Substitutions in a nanobody against a Roseobacteraceae helix-turn-helix protein

The starting design is a 115-residue nanobody (VHH) that sits on a surface made mostly of loops in a helix-turn-helix domain protein from Roseobacteraceae.

Target sequence: MATKPYKNKKRGTGRHVQLPEWLQSSEAWSTLKPGPRALYIELKRRFNGSNNGHIILSHRDAENALNVHRNTVGGWFKELEERGFIRLTQAPHLGPSGIGKASVWSLDELPTDDMQPALKRFMSWRKKTKPPHKKQDTPSQ

Starting binder: QVQLVESGGGLVQAGGSLRLSCAASGFTYPISAMAWYRQAPGKEREWVAAIFIEFGVLKYADSVKGRFTISRDNAKNTVYLQMNSLKPEDTAVYYCYVNSPGNYWGQGTQVTVSA

All structures and effects on binding here are computed, and none has been tested by experiment. Numbering runs sequentially along each chain, without an antibody scheme.

In the binder's CDR1, Tyr29 rests on target Glu21 and Trp22. In CDR2, Phe52 and Phe55 cover the target loop from Phe47 to Gly49. CDR3 hydrogen-bonds to target Glu109, Ala118 and Lys120, while framework residues Tyr37, Trp47 and Trp105 gather around target Met115 and Pro117. This design is the first incumbent, the best so far against which a candidate is compared.

1. The candidate combines K59Y, P101W and N103D. Lys59 hydrogen-bonds to the backbone of target Asp113, Pro101 contacts target Trp22 and Lys120, and Asn103 bonds to target Ala118 and Lys120. The three together: a far worse binder, by prediction. The model finds no reliable placement, so the loss cannot be traced to any one substitution.

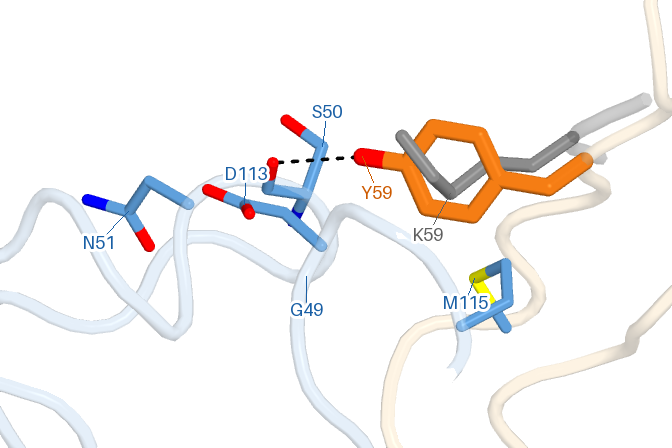
K59Y, with the old side chain in gray, the new one in orange, and target residues including Asp113 and Met115 in blue. Here and below, any dashes link polar atoms that lie close in one sampled model; the description keeps to bonds found in a majority of the models.

2. A50R lengthens a small CDR2 side chain that lies against target Met115. Predicted outcome: loss of affinity. Arg50 keeps that contact and bonds to the backbone of target Thr112, but binder Phe52 loses target Met115 and binder Lys59 loses its bond to target Asp113. The arginine probably crowds its neighbours, and Ala50 stays.

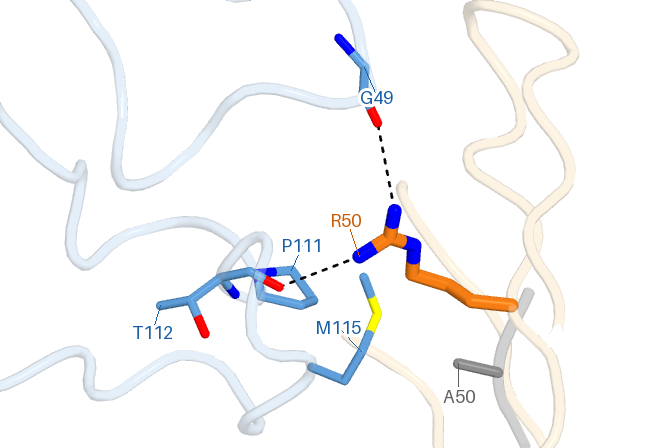
A50R beside target Pro111, Thr112 and Met115.

3. F55L replaces a CDR2 ring that touches target Arg15, Phe47, Asn48 and Gly49. It likely makes the binder tighter than the incumbent in the model, and is carried forward. Leu55 retains target Phe47 and Asn48, and its backbone bonds to target Arg11. A smaller hydrophobic side chain may let the loop settle more comfortably.

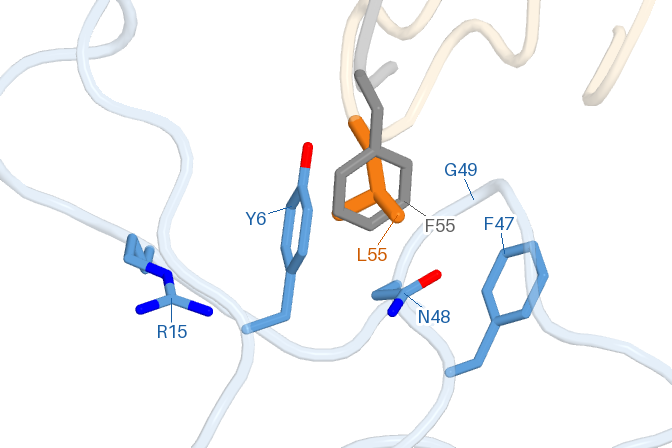
F55L with target Arg15, Phe47, Asn48 and Gly49.

4. N103R changes the CDR3 asparagine that bonds to target Lys120 and the backbone of target Ala118. The prediction: a much worse binder. No dependable pose emerges. A long, positive side chain plausibly spoils the short hydrogen bonds and repels the lysine.

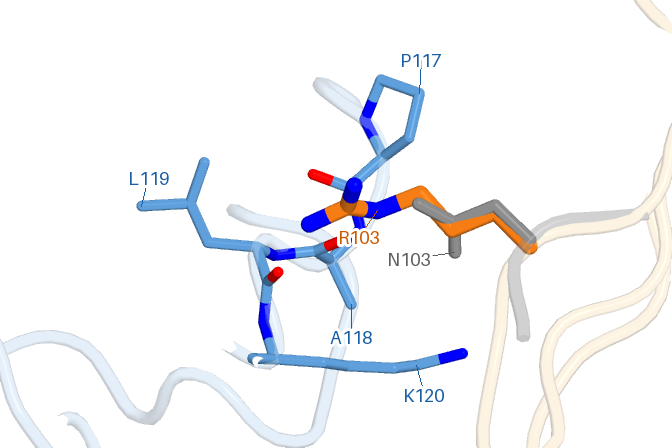
N103R overlaid on the earlier design's pose, near target Ala118 and Lys120.

5. G56Q and V57D in CDR2 come with Y97W in CDR3. Gly56 grazes target Arg11, Val57 meets target Gly49, and Tyr97 lies on target Pro111 and Pro117 while bonding to the Ala118 backbone. The predicted outcome is lower affinity. Gln56 has no stable partner and Asp57 only brushes target Asn48. Trp97 keeps both prolines but, lacking the hydroxyl, drops the bond. Binder Ala33, Ala50 and Leu55 also lose contacts, so the cause may be shared.

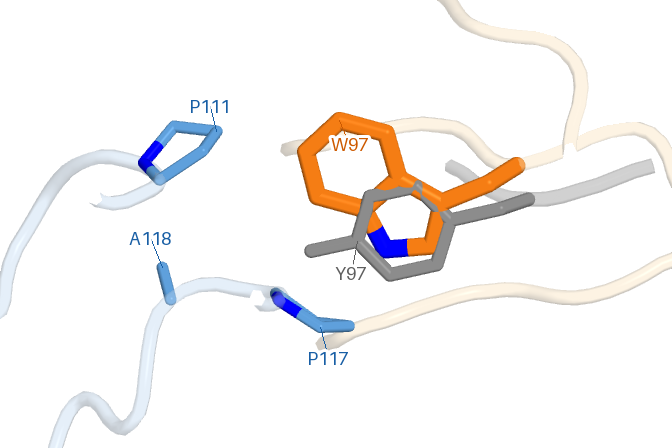
Y97W with target Pro111, Pro117 and Ala118.

6. S32L enlarges a CDR1 serine that just reaches target Leu110. The binder is expected to be far looser than the incumbent. Leu32 contacts target Pro20, Trp22, Glu109 and Leu110, while binder Leu55 loses its bond to target Arg11. These contacts do not explain so large a drop, and added packing evidently need not help.

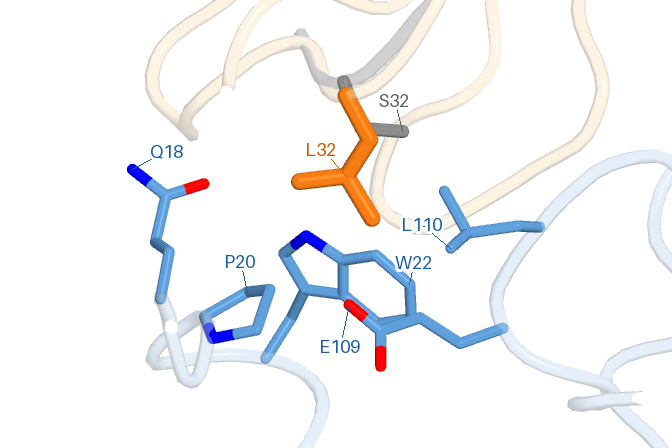
S32L among target Pro20, Trp22, Glu109 and Leu110.

7. F52M exchanges the CDR2 ring resting on target Phe47, Pro111 and Met115 for a flexible thioether. The computed result: a far better binder, which becomes the incumbent. Met52 lies against target Gly49, Pro111 and Met115, and may fit this uneven patch better than phenylalanine does. The gain comes even though binder Leu55 loses its bond to target Arg11 and binder Glu54 approaches the like-charged target Glu109.

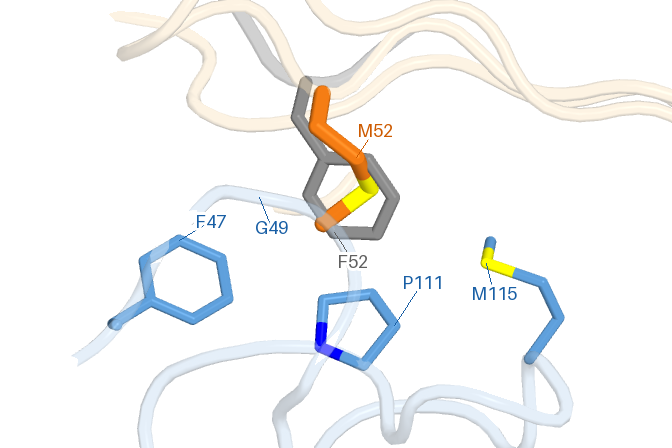
F52M with target Phe47, Gly49, Pro111 and Met115.

8. This candidate carries S32R, L55P and K59Y. Ser32 skims target Leu110, Leu55 covers target Phe47 and Asn48, and Lys59 bonds to the target Asp113 backbone while leaning on Met115. Predicted outcome: a large loss of affinity, with no trustworthy pose. K59Y is shared with candidate 1, which makes it suspect, but neither candidate isolates it.

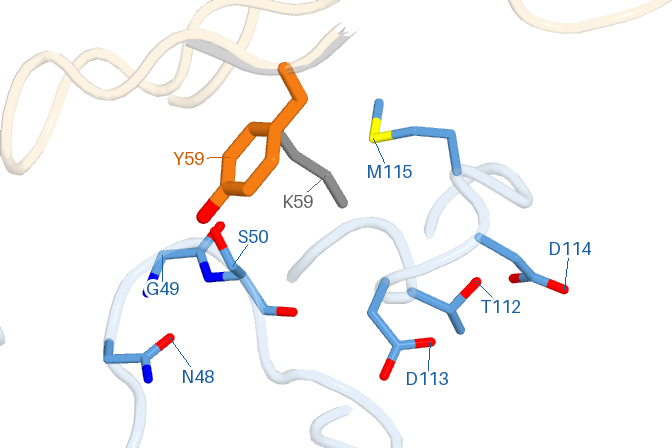
K59Y overlaid on the earlier design's pose, near target Asp113, Asp114 and Met115.

9. G102S adds a side chain to a CDR3 glycine whose backbone bonds to target Lys120. The modelled binder is neither tighter nor looser, and the incumbent stands. Ser102 keeps the bond, presumably because it needs only the main chain. Binder Pro101 loses its own bond to that lysine at no apparent cost.

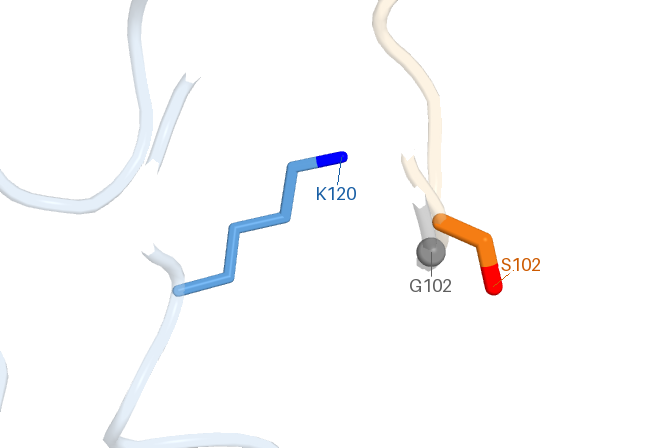
G102S beside target Lys120.

10. G56P alters a CDR2 glycine with no lasting target contact. The prediction: a worse binder. Pro56 finds no partner either, but binder Met52 loses target Pro111 and binder Tyr97 loses its bond to target Ala118. Proline restricts the backbone, so it may reshape the loop and shift contacts farther away.

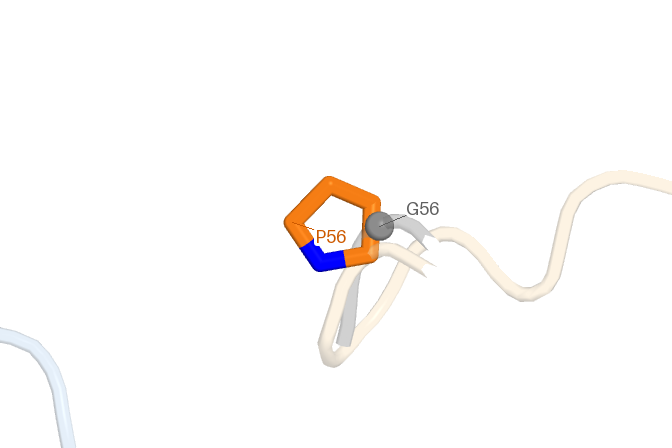
G56P, with no target residue near enough to be drawn.

11. S100A removes the hydroxyl from a CDR3 serine that bonds through its backbone to target Lys120. The predicted outcome is essentially unchanged affinity, and Ser100 stays. Ala100 makes the same bond, although the one from binder Pro101 is lost. The hydroxyl appears dispensable.

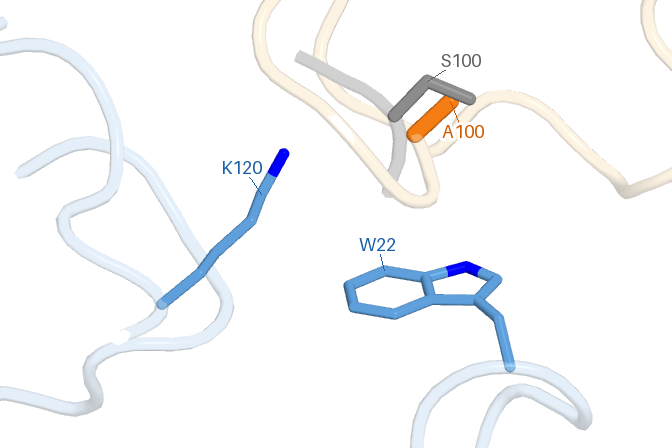
S100A with target Trp22 and Lys120.

12. Y29D and P30D in CDR1 are joined by G102S. Tyr29 rests on target Glu21 and Trp22, Pro30 has no stable contact, and Gly102 bonds to target Lys120. The set is predicted to make the binder tighter, and all three substitutions enter the incumbent. Asp29 only grazes target Trp22, but Asp30 meets target Pro20, bonds to the Glu21 backbone and uses its own backbone to bond to Trp22. Ser102 behaves as in candidate 9. Since G102S alone is neutral, the CDR1 pair probably supplies the gain, perhaps because aspartate suits the exposed backbone amides at the start of a helix.

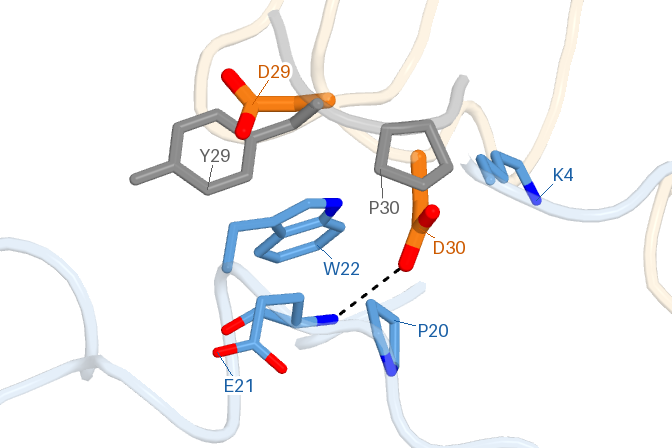
P30D and Y29D near target Pro20, Glu21 and Trp22.

13. The substitutions are I31W, S32M and P101A. Ile31 has no steady partner, Ser32 lightly touches target Trp22, Glu109 and Leu110, and Pro101 lies on target Trp22. The computed result: no real change in binding, so none is kept. Trp31 stays unengaged, Ala101 keeps Trp22, and Met32 spreads over target Gln18, Pro20, Trp22 and Leu110. Binder Asp29 and Glu54 gain contacts, but Asp30 loses target Pro20 and Glu21. The gains and losses may cancel.

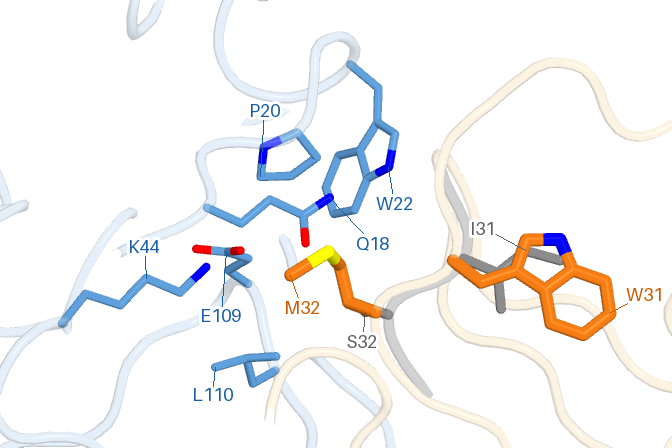
S32M and I31W with target Gln18, Pro20, Trp22 and Leu110.

14. D30P, M52F and L55F restore three starting residues. Asp30 engages target Pro20 through Trp22, Met52 touches target Gly49 and Pro111, and Leu55 covers target Phe47 and Asn48. Predicted outcome: loss of affinity. Both rings reach more of the target, yet Pro30 has no stable contact and binder Glu54 loses a salt bridge to target Lys44. This agrees with candidates 3, 7 and 12 without separating the three effects.

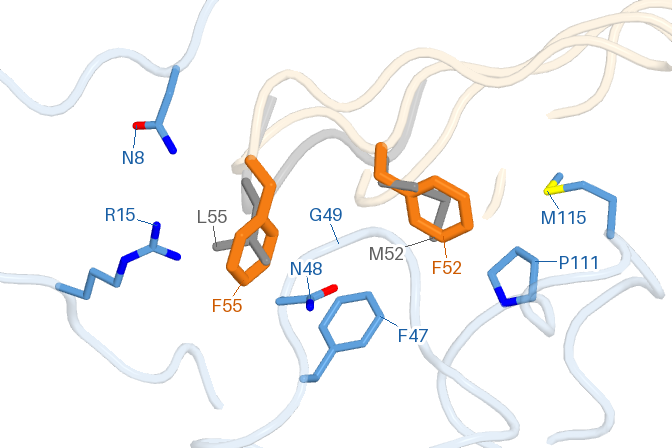
L55F and M52F with target Phe47, Asn48, Gly49, Pro111 and Met115.

15. N99K, S100L and P101V rewrite a stretch of CDR3. Asn99 bonds to target Lys120 and the Glu109 backbone, Ser100 bonds to the same lysine, and Pro101 rests on target Trp22. Together they likely make the binder much looser, according to the model, which cannot place it with confidence. Lys99 might repel target Lys120, though either of the other substitutions could contribute.

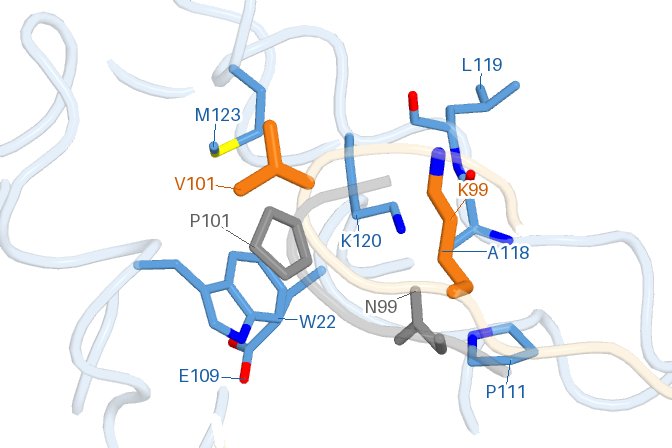
N99K and P101V overlaid on the earlier design's pose, near target Trp22, Glu109 and Lys120.

16. Y97K replaces the CDR3 tyrosine that lies on target Pro117 and bonds to the target Ala118 backbone. The prediction: a far worse binder, without a reliable pose. Lysine offers neither a flat face for the proline nor the hydroxyl, and it probably brings charge into a sheltered spot.

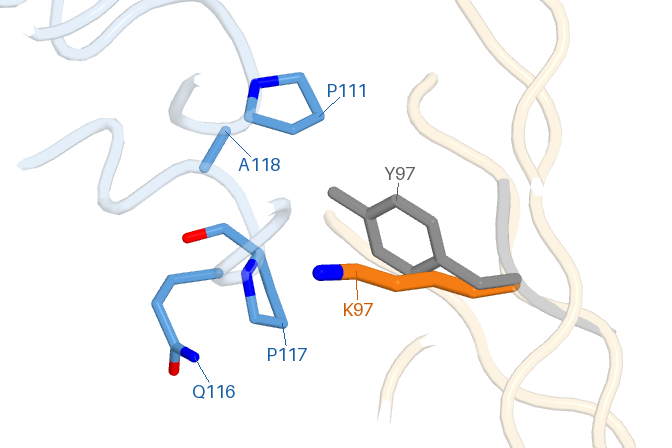
Y97K overlaid on the earlier design's pose, near target Pro111, Pro117 and Ala118.

17. M52Y puts a phenol where methionine touches target Gly49 and Pro111. The predicted outcome is about the same affinity, and Met52 stays. Tyr52 keeps both contacts, adds target Phe47 and Leu110, and bonds to the target backbone at Pro111 and Thr112. Binder Glu54 also gains a bond to target Gln18 and no longer sits close to Glu109. The hydroxyl's bonds may explain why tyrosine matches methionine where phenylalanine falls short.

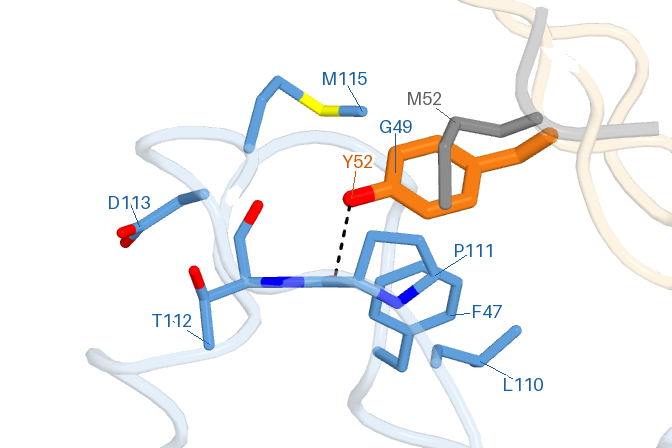
M52Y with target Phe47, Gly49, Leu110, Pro111 and Thr112.

The best design overall is candidate 12, which carries Y29D, P30D, F52M, F55L and G102S. It is predicted to bind far better than the starting design, and its interface is modelled with confidence.

Final binder: QVQLVESGGGLVQAGGSLRLSCAASGFTDDISAMAWYRQAPGKEREWVAAIMIELGVLKYADSVKGRFTISRDNAKNTVYLQMNSLKPEDTAVYYCYVNSPSNYWGQGTQVTVSA

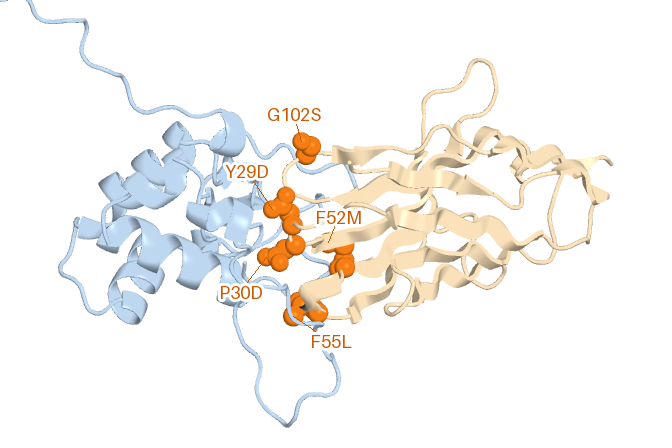
The final complex, with the target in pale blue, the binder in pale orange, and side chains that differ from the start as orange spheres.

The predictions favor a binder that holds the target loop from Glu109 to Lys120 by both hydrogen bonds and packing. Binder Tyr97 supplies a ring and a hydroxyl, while Asn99 and Asn103 supply short, neutral amides beside target Lys120. Binder Tyr37 and Lys59 bond to the loop's backbone, and Ala33, Trp47, Ala50 and Trp105 cover its prolines and methionine. Binder positions 100 and 102 bond through their main chain and accept the small residues tried.

In CDR2, the predictions favor methionine or tyrosine at 52 and leucine at 55 over phenylalanine at either, with Glu54 paired to target Lys44. In CDR1 they favor aspartates at 29 and 30, introduced together, with Asp30 making the bonds to target Glu21 and Trp22.

The single substitutions predicted to weaken binding, and so best avoided, are arginine at binder position 50 or 103, lysine at 97, proline at 56 and leucine at 32. Extra contacts alone are a poor guide on this target, since a larger side chain often gains them while its neighbours lose theirs.